# Reading a nanobody interface with a DUF3892 protein, swap by swap

The target is a DUF3892 domain-containing protein from Burkholderiaceae: MNQFEVNCIVLSENGRQHEHITHIGNSTNKWCLPRAEVVLRLESKAEAFYTVDAQTGARAYIGVVRIAGREPYLRTYADGKWNDNLLAMGICGQECRVL

The starting binder is a 117-residue nanobody: QVQLVESGGGLVQAGGSLRLSCAASGITFSSYTMAWYRQDPGKQRALVARIYTGGATEYDDSVKGRFTISRDNAKNTVHLQMNSLKPEDTAVYYCNAYIYRNGANYWGQGTQVTVSS

Computed backbone of the complex, before any changes:
Amino acid sequence: MNQFEVNCIVLSENGRQHEHITHIGNSTNKWCLPRAEVVLRLESKAEAFYTVDAQTGARAYIGVVRIAGREPYLRTYADGKWNDNLLAMGICGQECRVL
Amino acid sequence: QVQLVESGGGLVQAGGSLRLSCAASGITFSSYTMAWYRQDPGKQRALVARIYTGGATEYDDSVKGRFTISRDNAKNTVHLQMNSLKPEDTAVYYCNAYIYRNGANYWGQGTQVTVSS
Repeated sequence: MNQFEVNCIVLSENGRQHEHITHIGNSTNKWCLPRAEVVLRLESKAEAFYTVDAQTGARAYIGVVRIAGREPYLRTYADGKWNDNLLAMGICGQECRVL
Repeated sequence: QVQLVESGGGLVQAGGSLRLSCAASGITFSSYTMAWYRQDPGKQRALVARIYTGGATEYDDSVKGRFTISRDNAKNTVHLQMNSLKPEDTAVYYCNAYIYRNGANYWGQGTQVTVSS
């Protein structure tokens, strides 16, 4: 299974909540992907995306949150709980290389 | 201004060793995740080794057991000890400093490592 480190996000102009994350990416490796593509790749079970703890390197994996009647959104998951790691990330630059 | 300056590259025979050093200035060094990347001609840079602010390390599978990353927060340096070198280790090696909190990302100029058979 291919696993990709995420260290940046893109937010819509509507706010800074998980639902407003339109892209995730990696500014060091210079890629970003739109949310819909990430959802497809995650739900295929062939790929995984994760954030790391800057002190320890510990991974928190990104999952898809689905609520009936709403667009799916992305959030990190660790130790049996959703968390806010994605919202703490910097904003992606012009990283346009497809994974 | 932020500067990362690599040194220690060069030409070495297969089976030999090199020690790469990276001196950092203009950052709060202990707050940065430090790494070494390599670049082959026409390819994207690839992670070789990383050391987190807490001291944990991560290595590409091709270098495990042969390369060791270390950092000295008092001297603002990161090192890559490269042992048992192979011709396929030939590349330009770049020092990288990254801080997850705000996404700041800095690169050195690179140092050439050439391993001859």

At the site, the nanobody's CDR2 loop lies along target loop A54–G57, while binder R50 and E58 form salt bridges with target E5 and R59, respectively. CDR3 reaches target N7 and its neighbours, and the framework leans on target T28. Numbering is sequential along each chain and follows no antibody scheme.

Every structure and effect on binding here is computed, not measured. Each trial alters the template, the best design so far, and only swaps that improve it carry forward.

## T53R

What happens when a small CDR2 threonine becomes a long, charged arginine? Predicted binding is greatly reduced. Binder T53 hydrogen-bonds to the backbone of target A54, but the variant has no reliable pose, so its contacts cannot explain the loss.

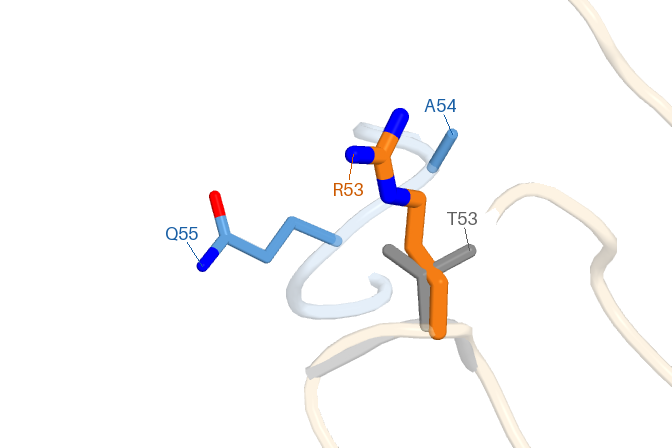
T53R overlaid on the template's pose near target A54 and Q55, with the old side chain gray, the new one orange and target residues blue. Here and below, any dashes link polar atoms that lie close in one sampled model; the description keeps to bonds found in a majority of the models.

## Y52H

Can histidine stand in for this CDR2 tyrosine? The swap is predicted to be very harmful. The tyrosine rests against target A54, T56 and G57, whereas the variant cannot be placed with confidence. A smaller, more polar ring probably covers this loop poorly.

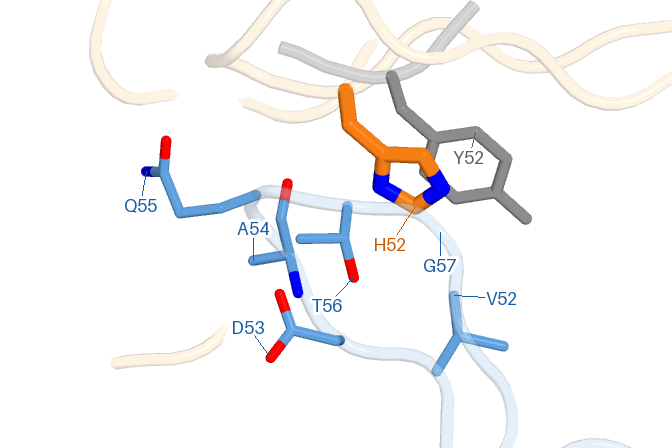
Y52H beside target residues V52 through G57.

## N102S

Does serine in place of asparagine matter here in CDR3? Predicted binding is essentially unchanged. The asparagine has no consistent partner, and serine only grazes target G90. Elsewhere, binder Y100 gains a backbone hydrogen bond with G90, while binder N105 loses its packing against target T28.

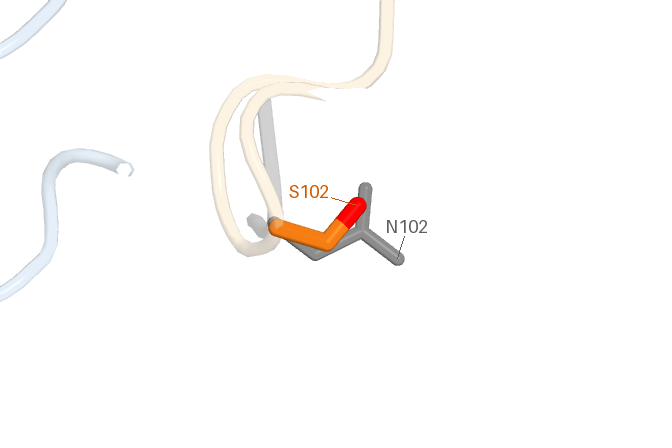
N102S, with no target residue near enough to draw.

## T33V

What if CDR1 trades a hydroxyl for a methyl? This is a predicted gain, and V33 enters the template. Threonine only brushes target A54, while the similarly sized valine settles against it, plausibly a better match for alanine's nonpolar side chain. The gain comes although binder N105 loses its hold on target T28.

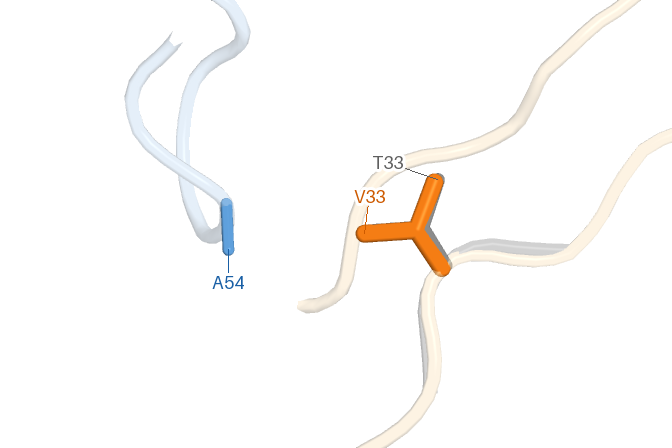
T33V beside target A54.

## R50L, Y52W and Y98F

How do more hydrophobic residues fare across CDR2 and CDR3? They come out far behind in the prediction, without a dependable pose. Leucine cannot keep the salt bridge to target E5, tryptophan needs more room along target A54–G57, and phenylalanine lacks the hydroxyl that likely bonds to target N7's backbone. Any of these could be responsible.

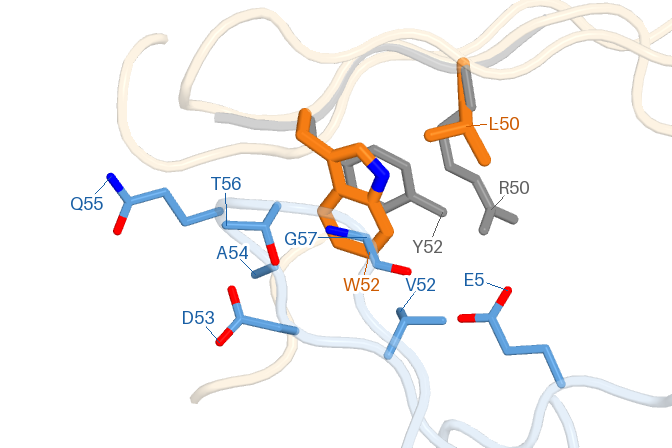
Y52W and R50L overlaid on the template's pose, with target E5 and V52 through G57.

## Y98Q

Can glutamine do the job of this CDR3 tyrosine? The result is a large predicted loss. Binder Y98 lies against target N7 and hydrogen-bonds to its backbone; with glutamine, no convincing complex emerges. Since glutamine can also form hydrogen bonds, the ring's reach and flat surface probably matter.

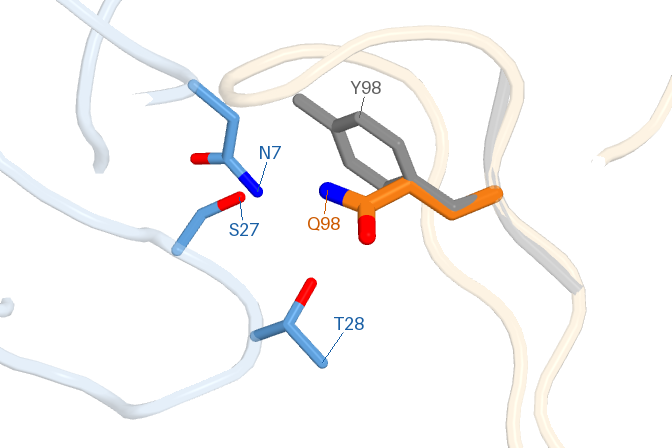
Y98Q overlaid on the template's pose, with target N7, S27 and T28.

## Y52F

What does removing the hydroxyl from this CDR2 ring do? Predicted binding is improved, and F52 joins V33 in the template. The ring keeps its contacts along target A54–G57 and adds target V52, suggesting a good fit to this partly nonpolar patch. Binder Y98 also gains a hydrogen bond to target N7 and takes over packing against target T28 from binder Y37, so the benefit may be partly indirect.

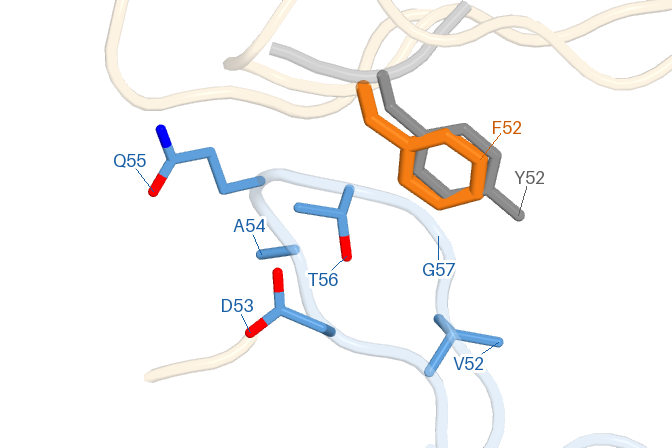
Y52F beside target residues V52 through G57.

## Y100F

And the same change at CDR3 position 100? It is predicted to be harmless, without being a gain, so Y100 stays. Phenylalanine gives up the hydrogen bond to target E5 and contact with M89, but still covers N7, V52 and A54. The hydroxyl seems dispensable, though renewed contacts from binder Y37 and N105 to target T28 may compensate.

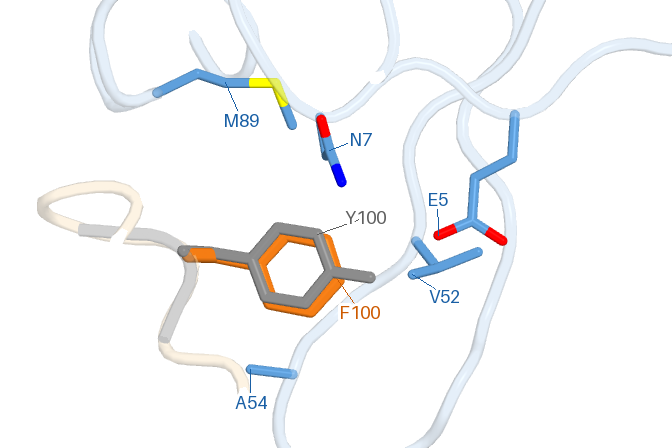
Y100F among target E5, N7, V52, A54 and M89.

## R50K, G54H and A56H

What follows from a lysine and two histidines in CDR2? Predicted binding falls sharply, and the pose becomes uncertain. In the template, these positions meet target E5, the Q55 backbone and T56, respectively. Lysine preserves the charge, so crowding by the histidines is a reasonable suspicion, though neither is tested alone.

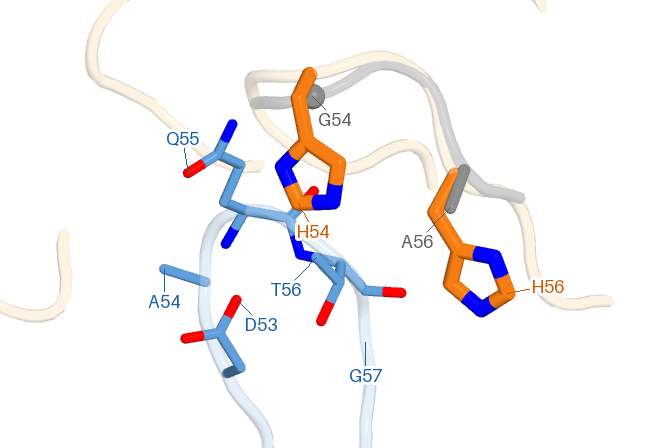
G54H and A56H overlaid on the template's pose, with target D53 through G57.

## R50K, T53R and I99N

Suppose that lysine comes instead with arginine at CDR2 position 53 and asparagine at CDR3 position 99? The combination comes out ahead in the prediction, and all three swaps enter the template. Binder K50 keeps the salt bridge to target E5. Binder R53 retains the backbone-to-backbone bond with target A54, lies along A54 and Q55, and hydrogen-bonds to Q55. Binder N99, like the isoleucine before it, has no regular partner.

Elsewhere, binder Y37 gains contacts with target T28 and N29, some packing is lost, and binder E58 comes near the similarly charged target E5. No single swap can take the credit. Remember that T53R alone is a large predicted loss in the starting design: its effect apparently depends on the surrounding sequence.

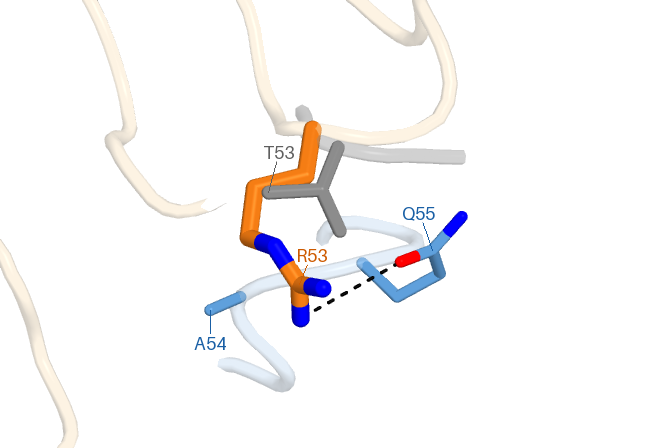
T53R beside target A54 and Q55.

## F52N

Would a small amide serve at position 52 in CDR2? It is predicted to be severely harmful. Phenylalanine spans target V52, A54, T56 and G57, while the asparagine variant finds no trustworthy placement. As with histidine, losing a broad, largely nonpolar face is the likely cause.

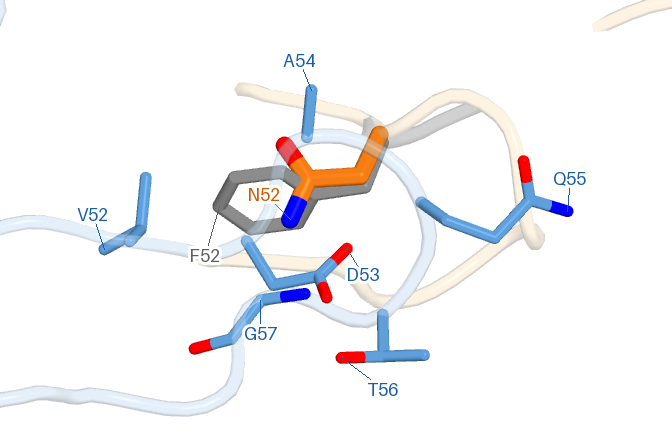
F52N overlaid on the template's pose, with target V52 through G57.

## F52Y

What about returning to tyrosine there? Predicted binding stays about level, and the template keeps F52. Both rings touch target V52, A54, T56 and G57. Phenylalanine's earlier advantage therefore seems to depend on context, with the shared six-membered ring doing most of the work.

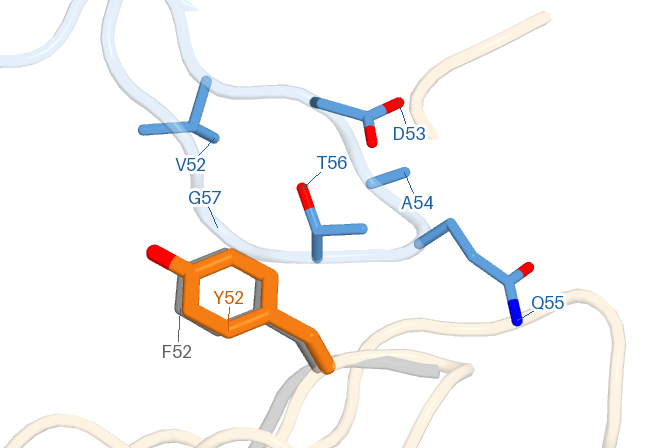
F52Y beside target residues V52 through G57.

## K50R, F52Y and G54L

How does CDR2 respond to two reversions plus a leucine? Predicted binding is reduced, and the nanobody docks differently. Binder position 50 leaves target E5 for V98, the ring moves to target L33, P34, E37 and V98, and the leucine meets target E37, L40 and R41. Because earlier templates carry R50 and Y52, suspicion falls on replacing the glycine, whose backbone bonds to target Q55, but this trial does not isolate it.

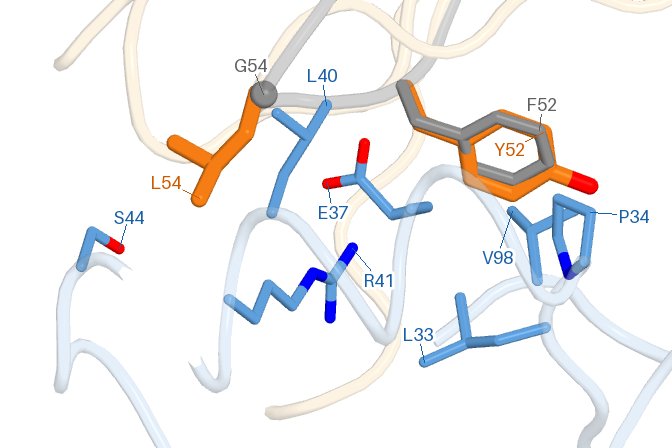
F52Y and G54L with the old binder overlaid on the new pose, near target L33, P34, E37, L40, R41 and V98.

## K50Q, Y98N and N105H

What comes of amides at CDR2 position 50 and CDR3 position 98, with histidine at 105? Together they bring a heavy predicted loss and no settled pose. Glutamine lacks the charge that pairs with target E5, and asparagine lacks the ring that covers target N7, S27 and T28. Histidine may also disturb the hydrogen bond to target S27's backbone. The blame cannot be divided.

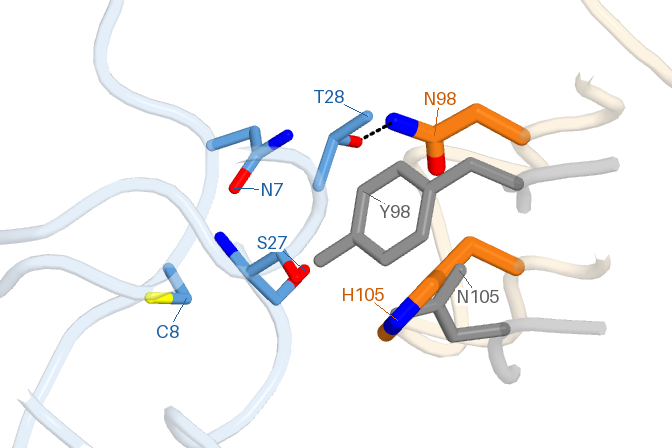
Y98N and N105H near target N7, C8, S27 and T28.

## Y100W

How does a larger ring do at CDR3 position 100? It falls far behind in the prediction. Tryptophan touches target A54 and makes a backbone hydrogen bond with G90, but loses tyrosine's contacts with E5, N7 and V52. Binder Y98 also slips from target S27 and T28, suggesting that the extra bulk unseats a neighbour.

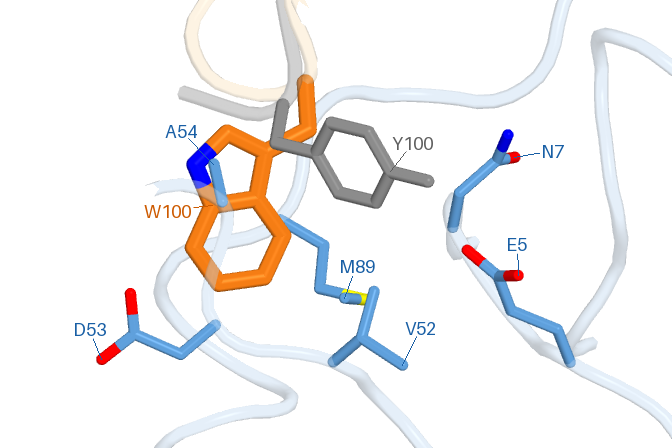
Y100W among target E5, N7, V52, D53, A54 and M89.

## F52L, G54H and N105G

What if CDR2 takes leucine and histidine while CDR3 takes glycine? Predicted binding drops steeply, leaving the pose in doubt. The swaps remove the flat ring over target V52 and A54, add bulk at the backbone bond to target Q55, and replace the residue bonded to target S27. Each could contribute.

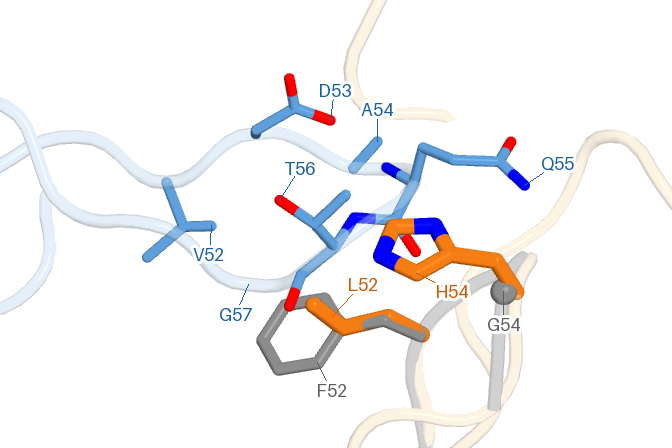
F52L and G54H overlaid on the template's pose, with target V52 through G57.

## N102H

Does histidine make a difference at CDR3 position 102? The swap is predicted to be neutral and is not kept. Both residues merely skim target G90, which fits the serine result: this position seems peripheral.

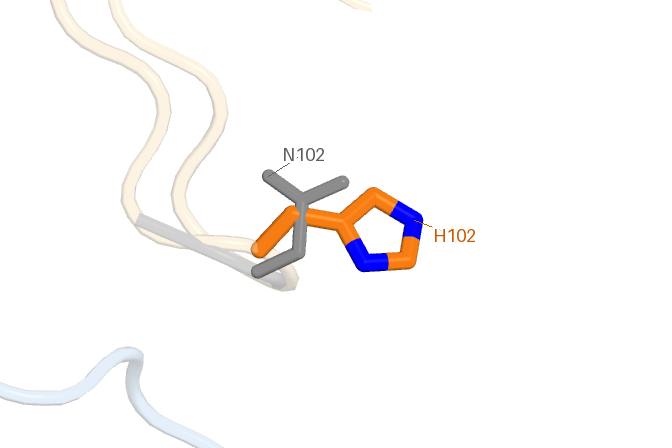
N102H, with no target residue near enough to draw.

## G103R

And arginine in place of the neighbouring CDR3 glycine? This is a large predicted loss. Glycine hardly reaches target G90, whereas arginine lies along G90–C92, hydrogen-bonds to S27 and the I91 backbone, and forms a salt bridge with E95. However, binder Y98 loses its bond to target N7's backbone, and binder Y37 its packing against target T28. The new contacts may come at the expense of more valuable ones.

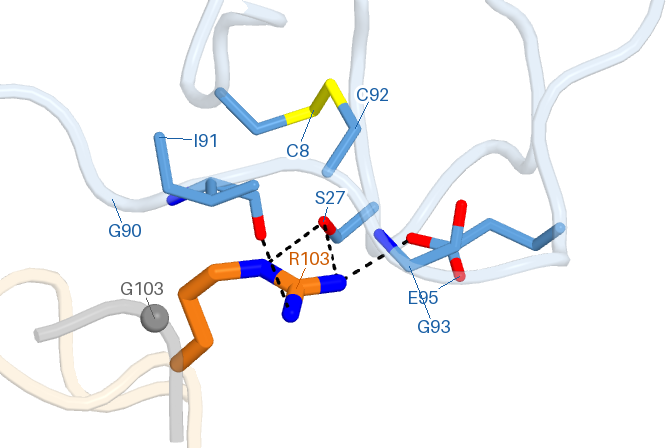
G103R among target C8, S27, G90 through G93 and E95.

## The final design and what the target asks for

The best design carries T33V, R50K, Y52F, T53R and I99N. It comes out far ahead of the start in the prediction, with a confidently modelled interface.

Its sequence is: QVQLVESGGGLVQAGGSLRLSCAASGITFSSYVMAWYRQDPGKQRALVAKIFRGGATEYDDSVKGRFTISRDNAKNTVHLQMNSLKPEDTAVYYCNAYNYRNGANYWGQGTQVTVSS

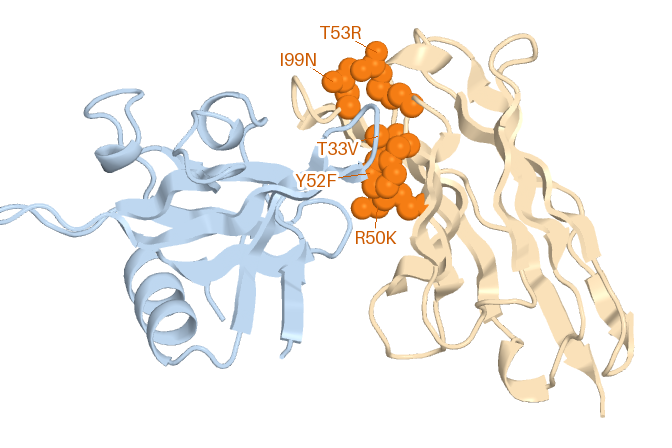
The final complex, with the target pale blue, the binder pale orange and side chains that differ from the start as orange spheres.

So what does this target want? Around target V52–G57, the predictions favor valine at binder position 33 and phenylalanine or tyrosine at 52. Binder R53 and G54 supply backbone hydrogen bonds there. Every template has a positive residue at binder position 50 facing target E5, and binder E58 pairs with target R59 in the final design.

Around target N7, the predictions favor tyrosine at binder position 98 and tyrosine or phenylalanine at 100. Binder Y37, N105 and W107 extend the interface over target S27–N29, while binder position 102 tolerates both swaps tried.

In the binder, the predictions argue against smaller polar residues at 52 or 98, tryptophan at 100 and arginine at 103, despite that arginine's new contacts. Removing the charge at 50 or adding bulk at 54 also looks unfavorable, although those changes are tested only alongside other swaps.